# Nanobody mutations against a bacterial putative pterin-4-alpha-carbinolamine dehydratase

Target sequence: MKRLSERAFEKLNNASKALKNNEVLEYLHQLDNWIIAKEGETSQLHKSYKFKNFIEALEFTNRIGAIAEEYNHHPAILTEWGKVEVRWWTHSVGGLHLNDFIMAEKSDGLLR

Starting nanobody (VHH): QVQLVESGGGVVQTGDSLMLSCTVSGHTFSQIPLGWFRQTPRKQREFVAAINHNGGRTIYGNSVKGRFTVSRDNAKNMVYLRMNSLKPEDTAVYFCAVTAIFDEGVRYEEAYSYWGQGTQVTVSS

The predicted pose of the binder on its target:
Amino acid sequence: MKRLSERAFEKLNNASKALKNNEVLEYLHQLDNWIIAKEGETSQLHKSYKFKNFIEALEFTNRIGAIAEEYNHHPAILTEWGKVEVRWWTHSVGGLHLNDFIMAEKSDGLLR
Amino acid sequence: QVQLVESGGGVVQTGDSLMLSCTVSGHTFSQIPLGWFRQTPRKQREFVAAINHNGGRTIYGNSVKGRFTVSRDNAKNMVYLRMNSLKPEDTAVYFCAVTAIFDEGVRYEEAYSYWGQGTQVTVSS
Repeated sequence: MKRLSERAFEKLNNASKALKNNEVLEYLHQLDNWIIAKEGETSQLHKSYKFKNFIEALEFTNRIGAIAEEYNHHPAILTEWGKVEVRWWTHSVGGLHLNDFIMAEKSDGLLR
Repeated sequence: QVQLVESGGGVVQTGDSLMLSCTVSGHTFSQIPLGWFRQTPRKQREFVAAINHNGGRTIYGNSVKGRFTVSRDNAKNMVYLRMNSLKPEDTAVYFCAVTAIFDEGVRYEEAYSYWGQGTQVTVSS
């Protein structure tokens, strides 16, 4: 399986499907401290990032927003004093797609 | 690649307790759920217990509920199955396995991608 950093963001179509459990697990192994959480029936990638204060949390939030706009793929973001929670998933497949893992990797990359 | 190794199996008497361990390789252990299954000859694997990534949620098979407890220590990359009040019917090879998603699907072996080789538990009358 190719590394996430080497994968290109994919164009979705009617044939796109949610990843199978084994595929999710294999991509998850390439990420740092991301988990799979359920929101109702929907599986989502989830990570909580810690920061010194609210201004740093808000700065990171805006950087996540910038990559979301660049790829036209948008997460849920919760920003609190000292913490940002980020959730990625793909509505059109009702769950997780390779693109979500690519965005998770890019999210971590914002701190490097 | 994730590798799983079970340990702690053995021969015990009816009514005894035993604790199985599962060691999981890799730095992603704290990100993933784990399940325990058991198998006797001639039967498909039976679901025993599952635990989510941080131990906050557990699911048990009906035949072991109230007697078995699953727990984990993420600092040590270990998952445990404490088996109390053992019966001859608990005699089986016990397997640990990992998956990505914690929901009711964890009861089914098809949800799991990597499996250990198993450890034998034998409960004498």

The site comprised a target helix (N21 to H29), a loop (L31 to W34) and strand residues including I35 and K38. Initially, the binder's CDR1 met the helix and loop, CDR2 touched I35, and CDR3 reached both helix and strand. Numbering is sequential along each chain rather than by an antibody scheme.

All structures and effects were computed by a predictive model, not measured.

## 1. H27K + P33A + V106A + A111Q

This mutant ranked higher than the start and became the running best. In CDR1, H27 had grazed target H29 and L31, whereas K27 grazed only H29. In CDR3, Q111 brushed target N21 as alanine had, and A100 lost its packing on target V24. Binder positions 33 and 106 made no lasting contact. These contacts did not explain the gain.

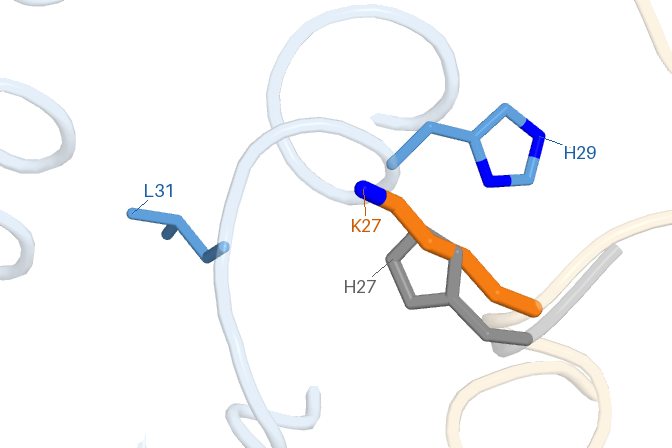
H27K near target H29 and L31, with the old side chain gray, the new one orange and target residues blue. In every panel, a dashed line is a polar contact in that particular model; the discussion ignores those that don't recur across predictions.

## 2. Q31M + V98S + A100I + S113Q

The predicted effect was strongly negative, with no reliable pose. Binder Q31 had hydrogen-bonded to the backbone of target L31 and W34, which methionine's side chain cannot do. In CDR3, A100 and V98 had lain by target L25, and S113 against N22. Lost bonds or crowding by isoleucine may have contributed.

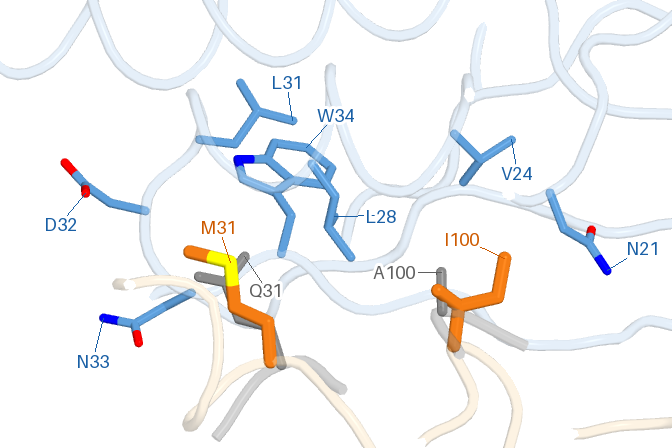
Q31M and A100I with target N21, V24, L28 and the L31 to W34 loop.

## 3. L34M + T99I

These mutations were expected to help and were carried forward. In CDR3, T99 had only skimmed target L25, while I99 packed against N21. Binder A100 gained a backbone hydrogen bond to target N21 and packing on V24, and binder Q31 reached target I35. The larger, nonpolar isoleucine may have settled CDR3 against the helix, although binder M34, without steady contact itself, could have acted indirectly.

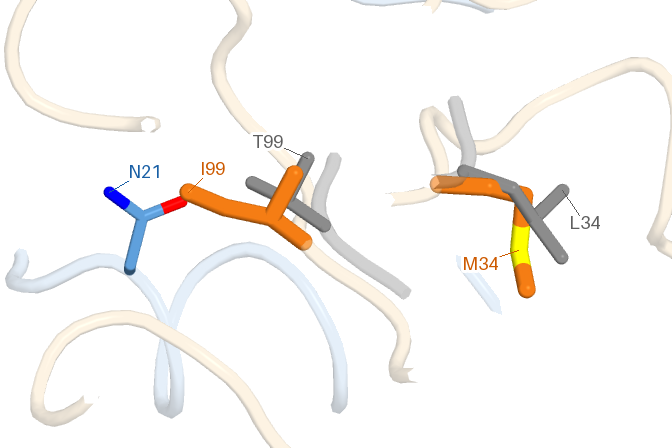
T99I and L34M with target N21.

## 4. F102I + Y114F

The pair ranked far lower than the running best, mutant 3. Without the tyrosine hydroxyl, binder F114 stayed against target L25 but lost the hydrogen bond to E26. Binder I102 lost a faint contact with target K38. Elsewhere, I99 and A100 let go of target N21 while binder I101 gained packing on target I36 to K38, suggesting an unfavorable shift of CDR3 toward the strand.

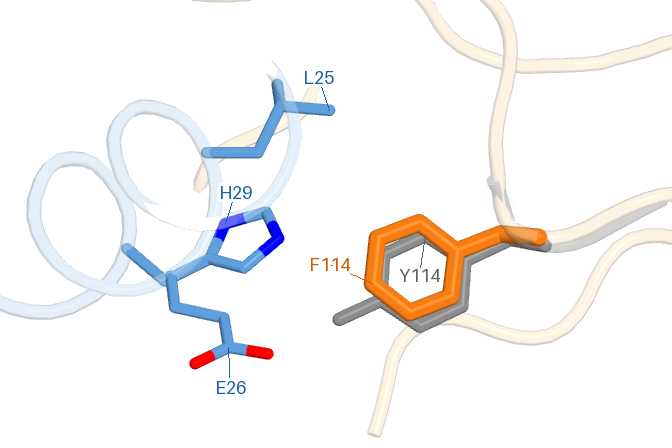
Y114F beside target L25, E26 and H29.

## 5. I32T + I99K + I101V + Y114K

This set was expected to hurt greatly, and its placement was uncertain. Binder I99 and I101 had rested on target N21, Y114 had engaged target L25 and E26, and I32 had grazed the target helix. Putting charge at packing positions while shrinking two isoleucines plausibly disrupted the fit.

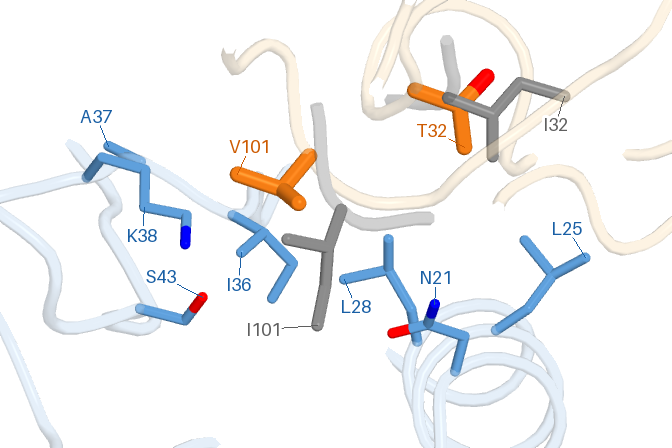
I101V and I32T with target residues including N21, L25, L28 and I36.

## 6. T28L + I99V

The mutant ranked much lower. In CDR1, L28 packed against target L28 and H29 but lacked the hydroxyl with which threonine could bond to H29. Binder Q31 also lost its bond to the target L31 backbone, while V99 still touched target N21. Extra nonpolar contact apparently did not repay the lost bonds, though the smaller valine may have mattered too.

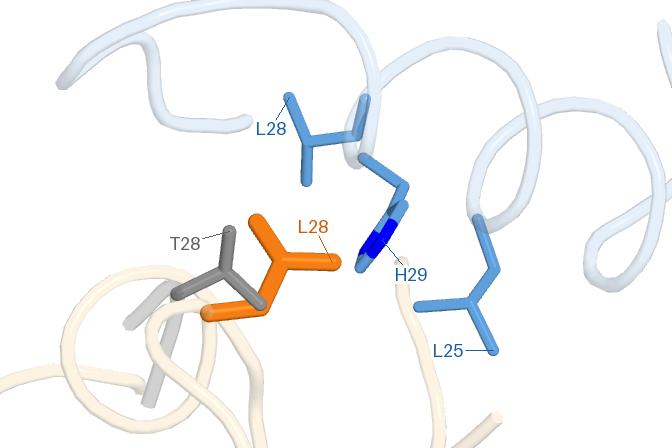
T28L beside target L25, L28 and H29.

## 7. R57Q + A100K + D103M + Q111T

A large negative effect was predicted, and no dependable pose emerged. D103M removed the charge that paired with target K38, and A100K put a long, charged chain where alanine had fitted against nonpolar target V24 and L25. Either could have been costly. Binder Q111 had also bonded to target N21, whereas R57 had no regular partner.

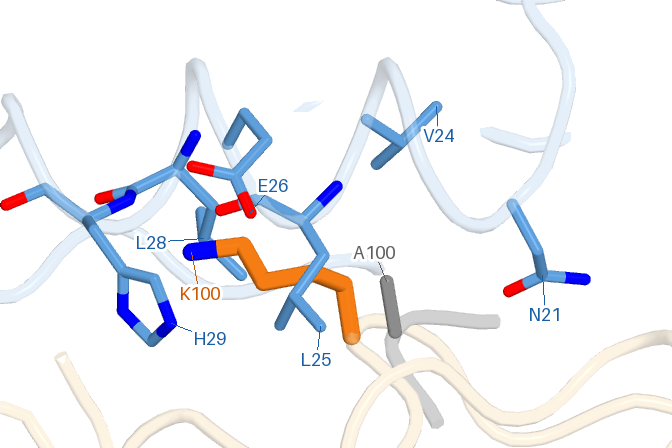
A100K laid onto the earlier design's pose, with target residues including V24, L25 and L28.

## 8. K27H + G105S + Q111K + S113D

This combination ranked far lower. Binder H27 bonded to the target L25 backbone and packed against H29, but binder T28 lost both its contacts with that histidine. In CDR3, D113 lay against target N21, N22 and L25, K111 made a backbone bond to target N21, and S105 stayed clear. The new contacts may have come at the expense of a better CDR1 arrangement.

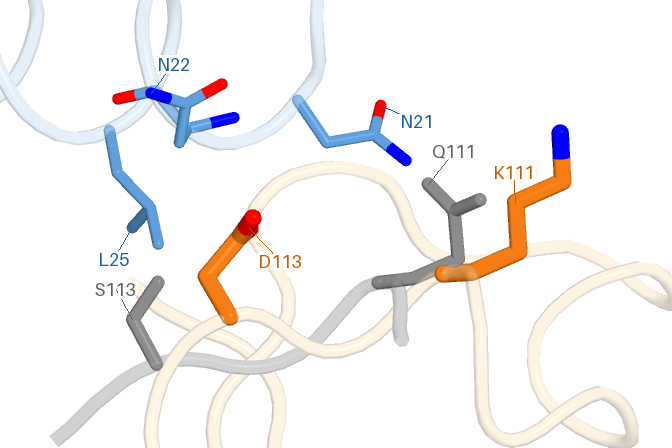
S113D and Q111K with target N21, N22 and L25.

## 9. Q31R + I99L

Together these were expected to hurt substantially. Binder R31 kept the bonds to the target loop backbone and added one to L28, but stopped packing on W34. Binder L99 only brushed target N21. Since leucine and isoleucine differ in branching, shape may have mattered here, although arginine's bulk and charge were another possible cause.

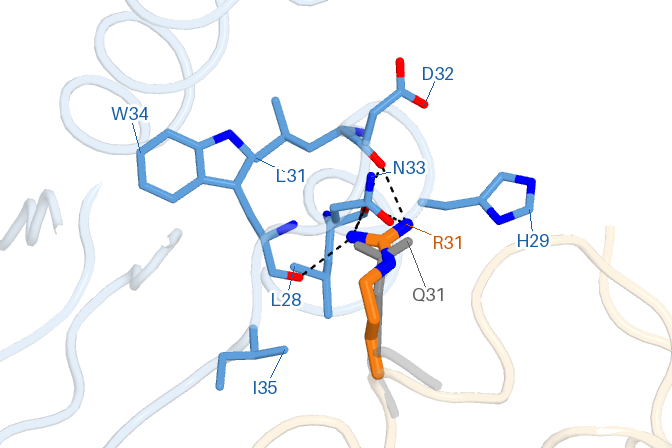
Q31R with target L28, H29 and L31 to I35.

## 10. H53N + D103N

The predicted effect was negative and large, leaving the pose unresolved. In CDR2, the H53 ring had leaned on target I35, and in CDR3, D103 had formed a salt bridge with target K38. Asparagine resembles aspartate in size but is neutral, so lost charge was a plausible cause, as was the lost ring.

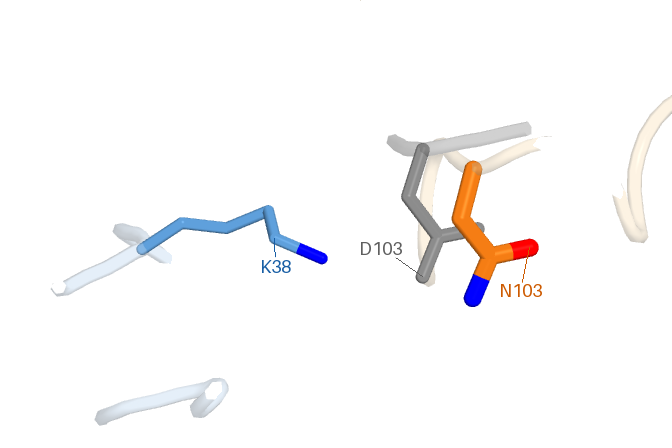
D103N with target K38.

## 11. A100G + Y114V

These smaller CDR3 residues ranked much lower. G100 kept the backbone bond to target N21 but, lacking a methyl group, lost the packing on V24 and L25. V114 lost tyrosine's contacts with target L25 and E26. Together they probably left too much of the helix's nonpolar surface uncovered.

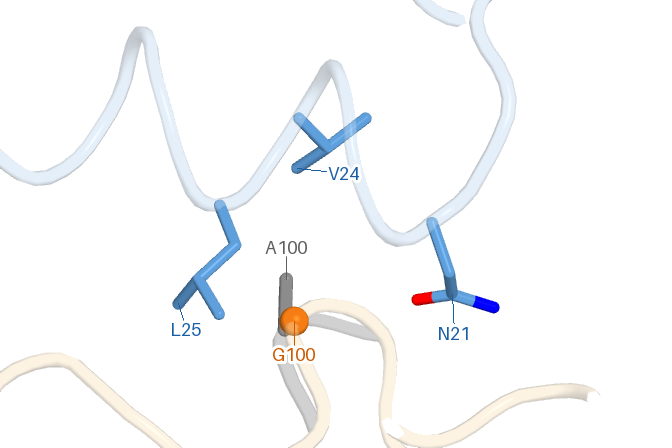
A100G beside target N21, V24 and L25.

## 12. M34I + G105S + Y108N + Q111G

The mutant ranked lower. Binder Q111 had hydrogen-bonded to target N21, which glycine merely grazed. The other three positions had no persistent target contact before or after. The missing bond was the visible explanation, though changes in loop shape were also possible.

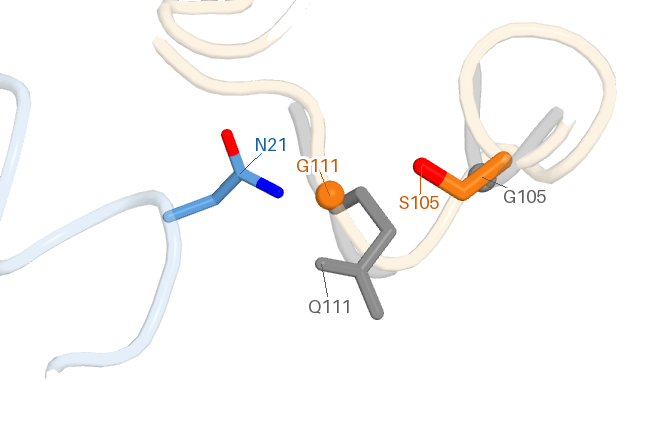
Q111G and G105S with target N21.

## 13. T28V + I99T

This pair had a strongly negative predicted effect. Binder V28, shaped like threonine but without its hydroxyl, packed against target H29 without bonding to it. T99 lost contact with target N21, as did the backbone bonds from binder A100 and I101. This supported the idea that I99 helped position its neighbors.

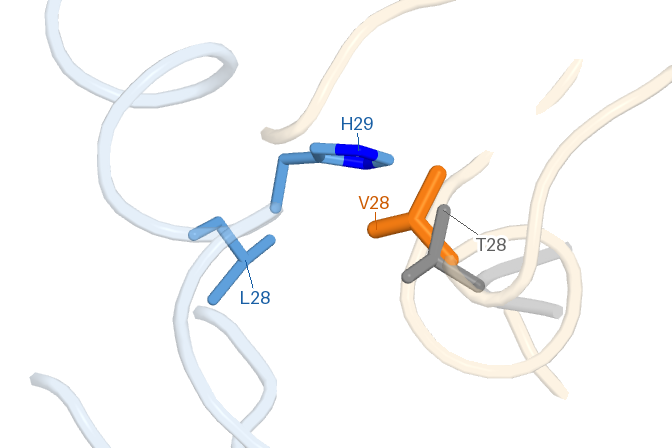
T28V beside target L28 and H29.

## 14. H53M + R57D

These CDR2 mutations were expected to hurt. M53 lay against target I35 as histidine had, and binder position 57 remained without a steady partner despite its reversed charge. The contacts left the drop unexplained.

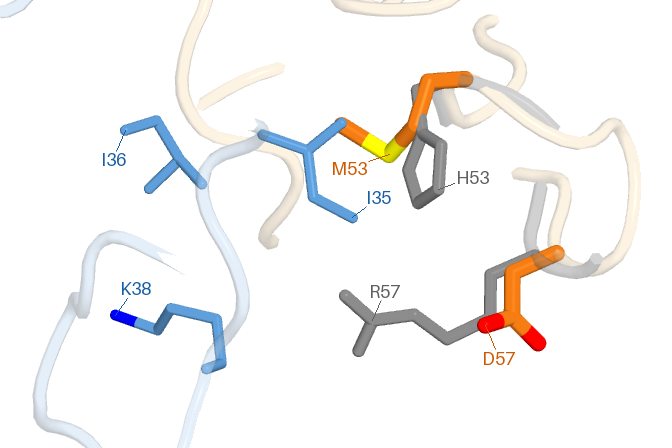
H53M and R57D with target I35, I36 and K38.

## 15. R57E + Y114N

The predicted effect was positive, and this mutant replaced mutant 3 as the running best. Binder N114 only skimmed target L25 and lost the bond to E26, so tyrosine's contacts were dispensable here. E57 made no steady contact, while binder I32 gained packing on target H29. A small repositioning or the altered charge may have helped, but neither mutation was tested alone.

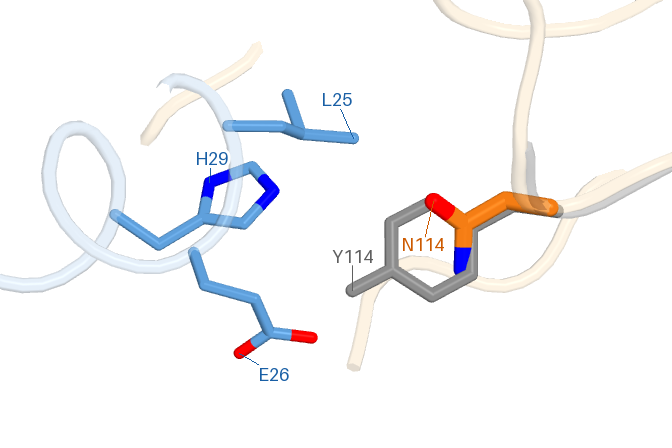
Y114N beside target L25, E26 and H29.

## 16. Q31M + H53M + A100Y + D103W

The mutant ranked far lower than the new running best and could not be placed reliably. It removed the Q31 amide from the target loop, the H53 ring from target I35 and the salt bridge to K38. Tyrosine was also probably too bulky for alanine's place against target V24 and L25.

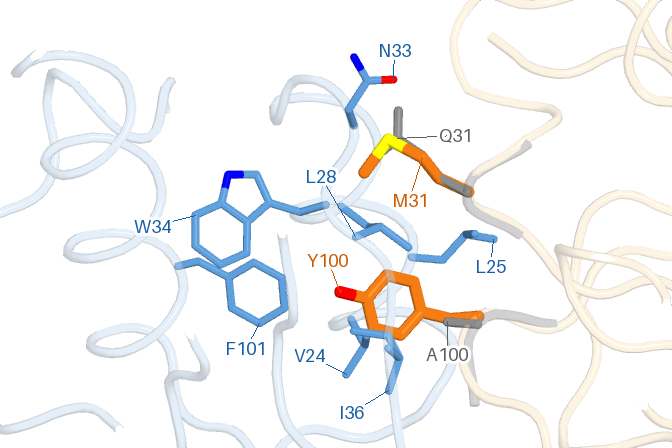
Q31M and A100Y laid onto the earlier design's pose, with target residues including V24, L25, N33 and W34.

## 17. T28S + H53N + A100M + I101M

These changes were expected to hurt severely, and the pose was uncertain. Binder T28 had engaged target H29, and H53 had met target I35. Binder A100 and I101 had held their backbone close to target N21, an approach that two long methionines may have obstructed.

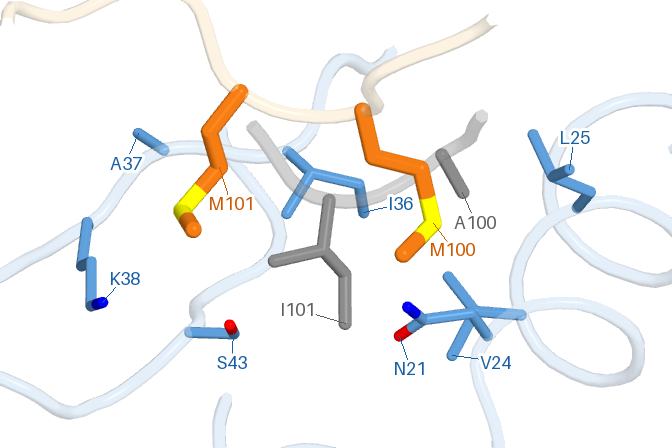
A100M and I101M with target residues including N21, V24, L25 and K38.

## 18. I32E + F102L + D103P + S113I

The set ranked much lower, without a trustworthy pose. E32 put charge where isoleucine had packed on target H29, while P103 removed the partner of target K38 and constrained the CDR3 backbone. These seemed likelier causes than replacing binder F102 and S113, whose target contacts had been faint.

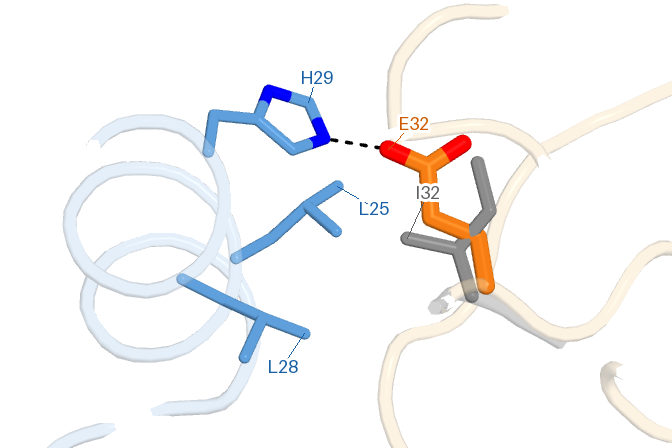
I32E with target L25, L28 and H29.

## 19. I101P + F102Y

The predicted effect was sharply negative, again with no clear placement. Binder I101 had packed against target N21 and bonded to it through the backbone. Proline lacks a backbone NH and restricts loop shape, so it may have broken that arrangement. F102Y added a hydroxyl to a ring that had only grazed target K38.

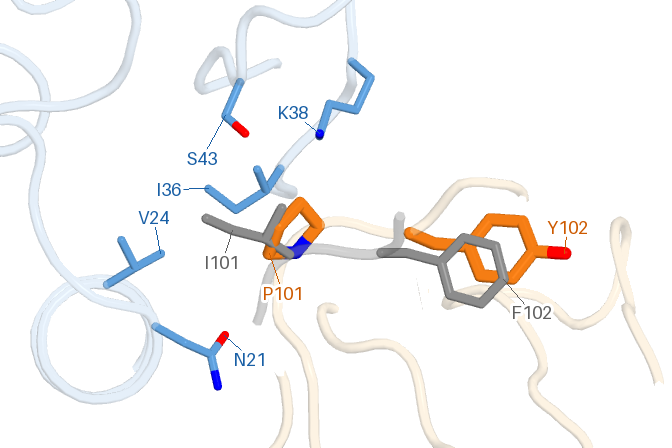
I101P and F102Y with target N21, V24, I36, K38 and S43.

## The best design and what the target wants

Mutant 15 was best overall and ranked far higher than the start, carrying H27K + P33A + L34M + R57E + T99I + V106A + A111Q + Y114N.

Final sequence: QVQLVESGGGVVQTGDSLMLSCTVSGKTFSQIAMGWFRQTPRKQREFVAAINHNGGETIYGNSVKGRFTVSRDNAKNMVYLRMNSLKPEDTAVYFCAVIAIFDEGARYEEQYSNWGQGTQVTVSS

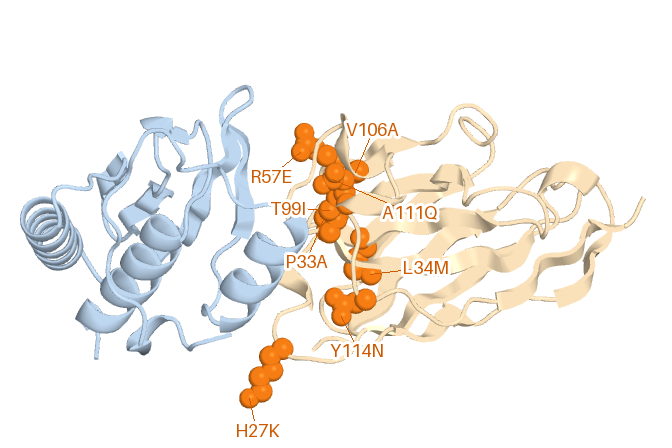
The final complex, with the target pale blue, the binder pale orange and side chains that differ from the start as orange spheres.

In CDR1, the predictions favored precise polar contacts: threonine at 28 bonding to target H29, and glutamine at 31 bonding to the backbone of target L28, L31, N33 and W34. Nonpolar binder V2 and I32 also packed against target H29, and histidine at CDR2 position 53 covered target I35.

In CDR3, they favored isoleucines at 99 and 101 around a small alanine at 100. This stretch packed against target N21 and made two backbone bonds to it, with binder Q111 adding another hydrogen bond. Binder V98 and A100 covered the target's V24 and L25 patch, and acidic D103 paired with target K38.

The predictions argued against bulk or glycine at binder position 100, proline at 101, loss of the charge at 103, and even conservative replacements of T28 or I99. Every mutant combined several changes, so these preferences for single positions remained inferences.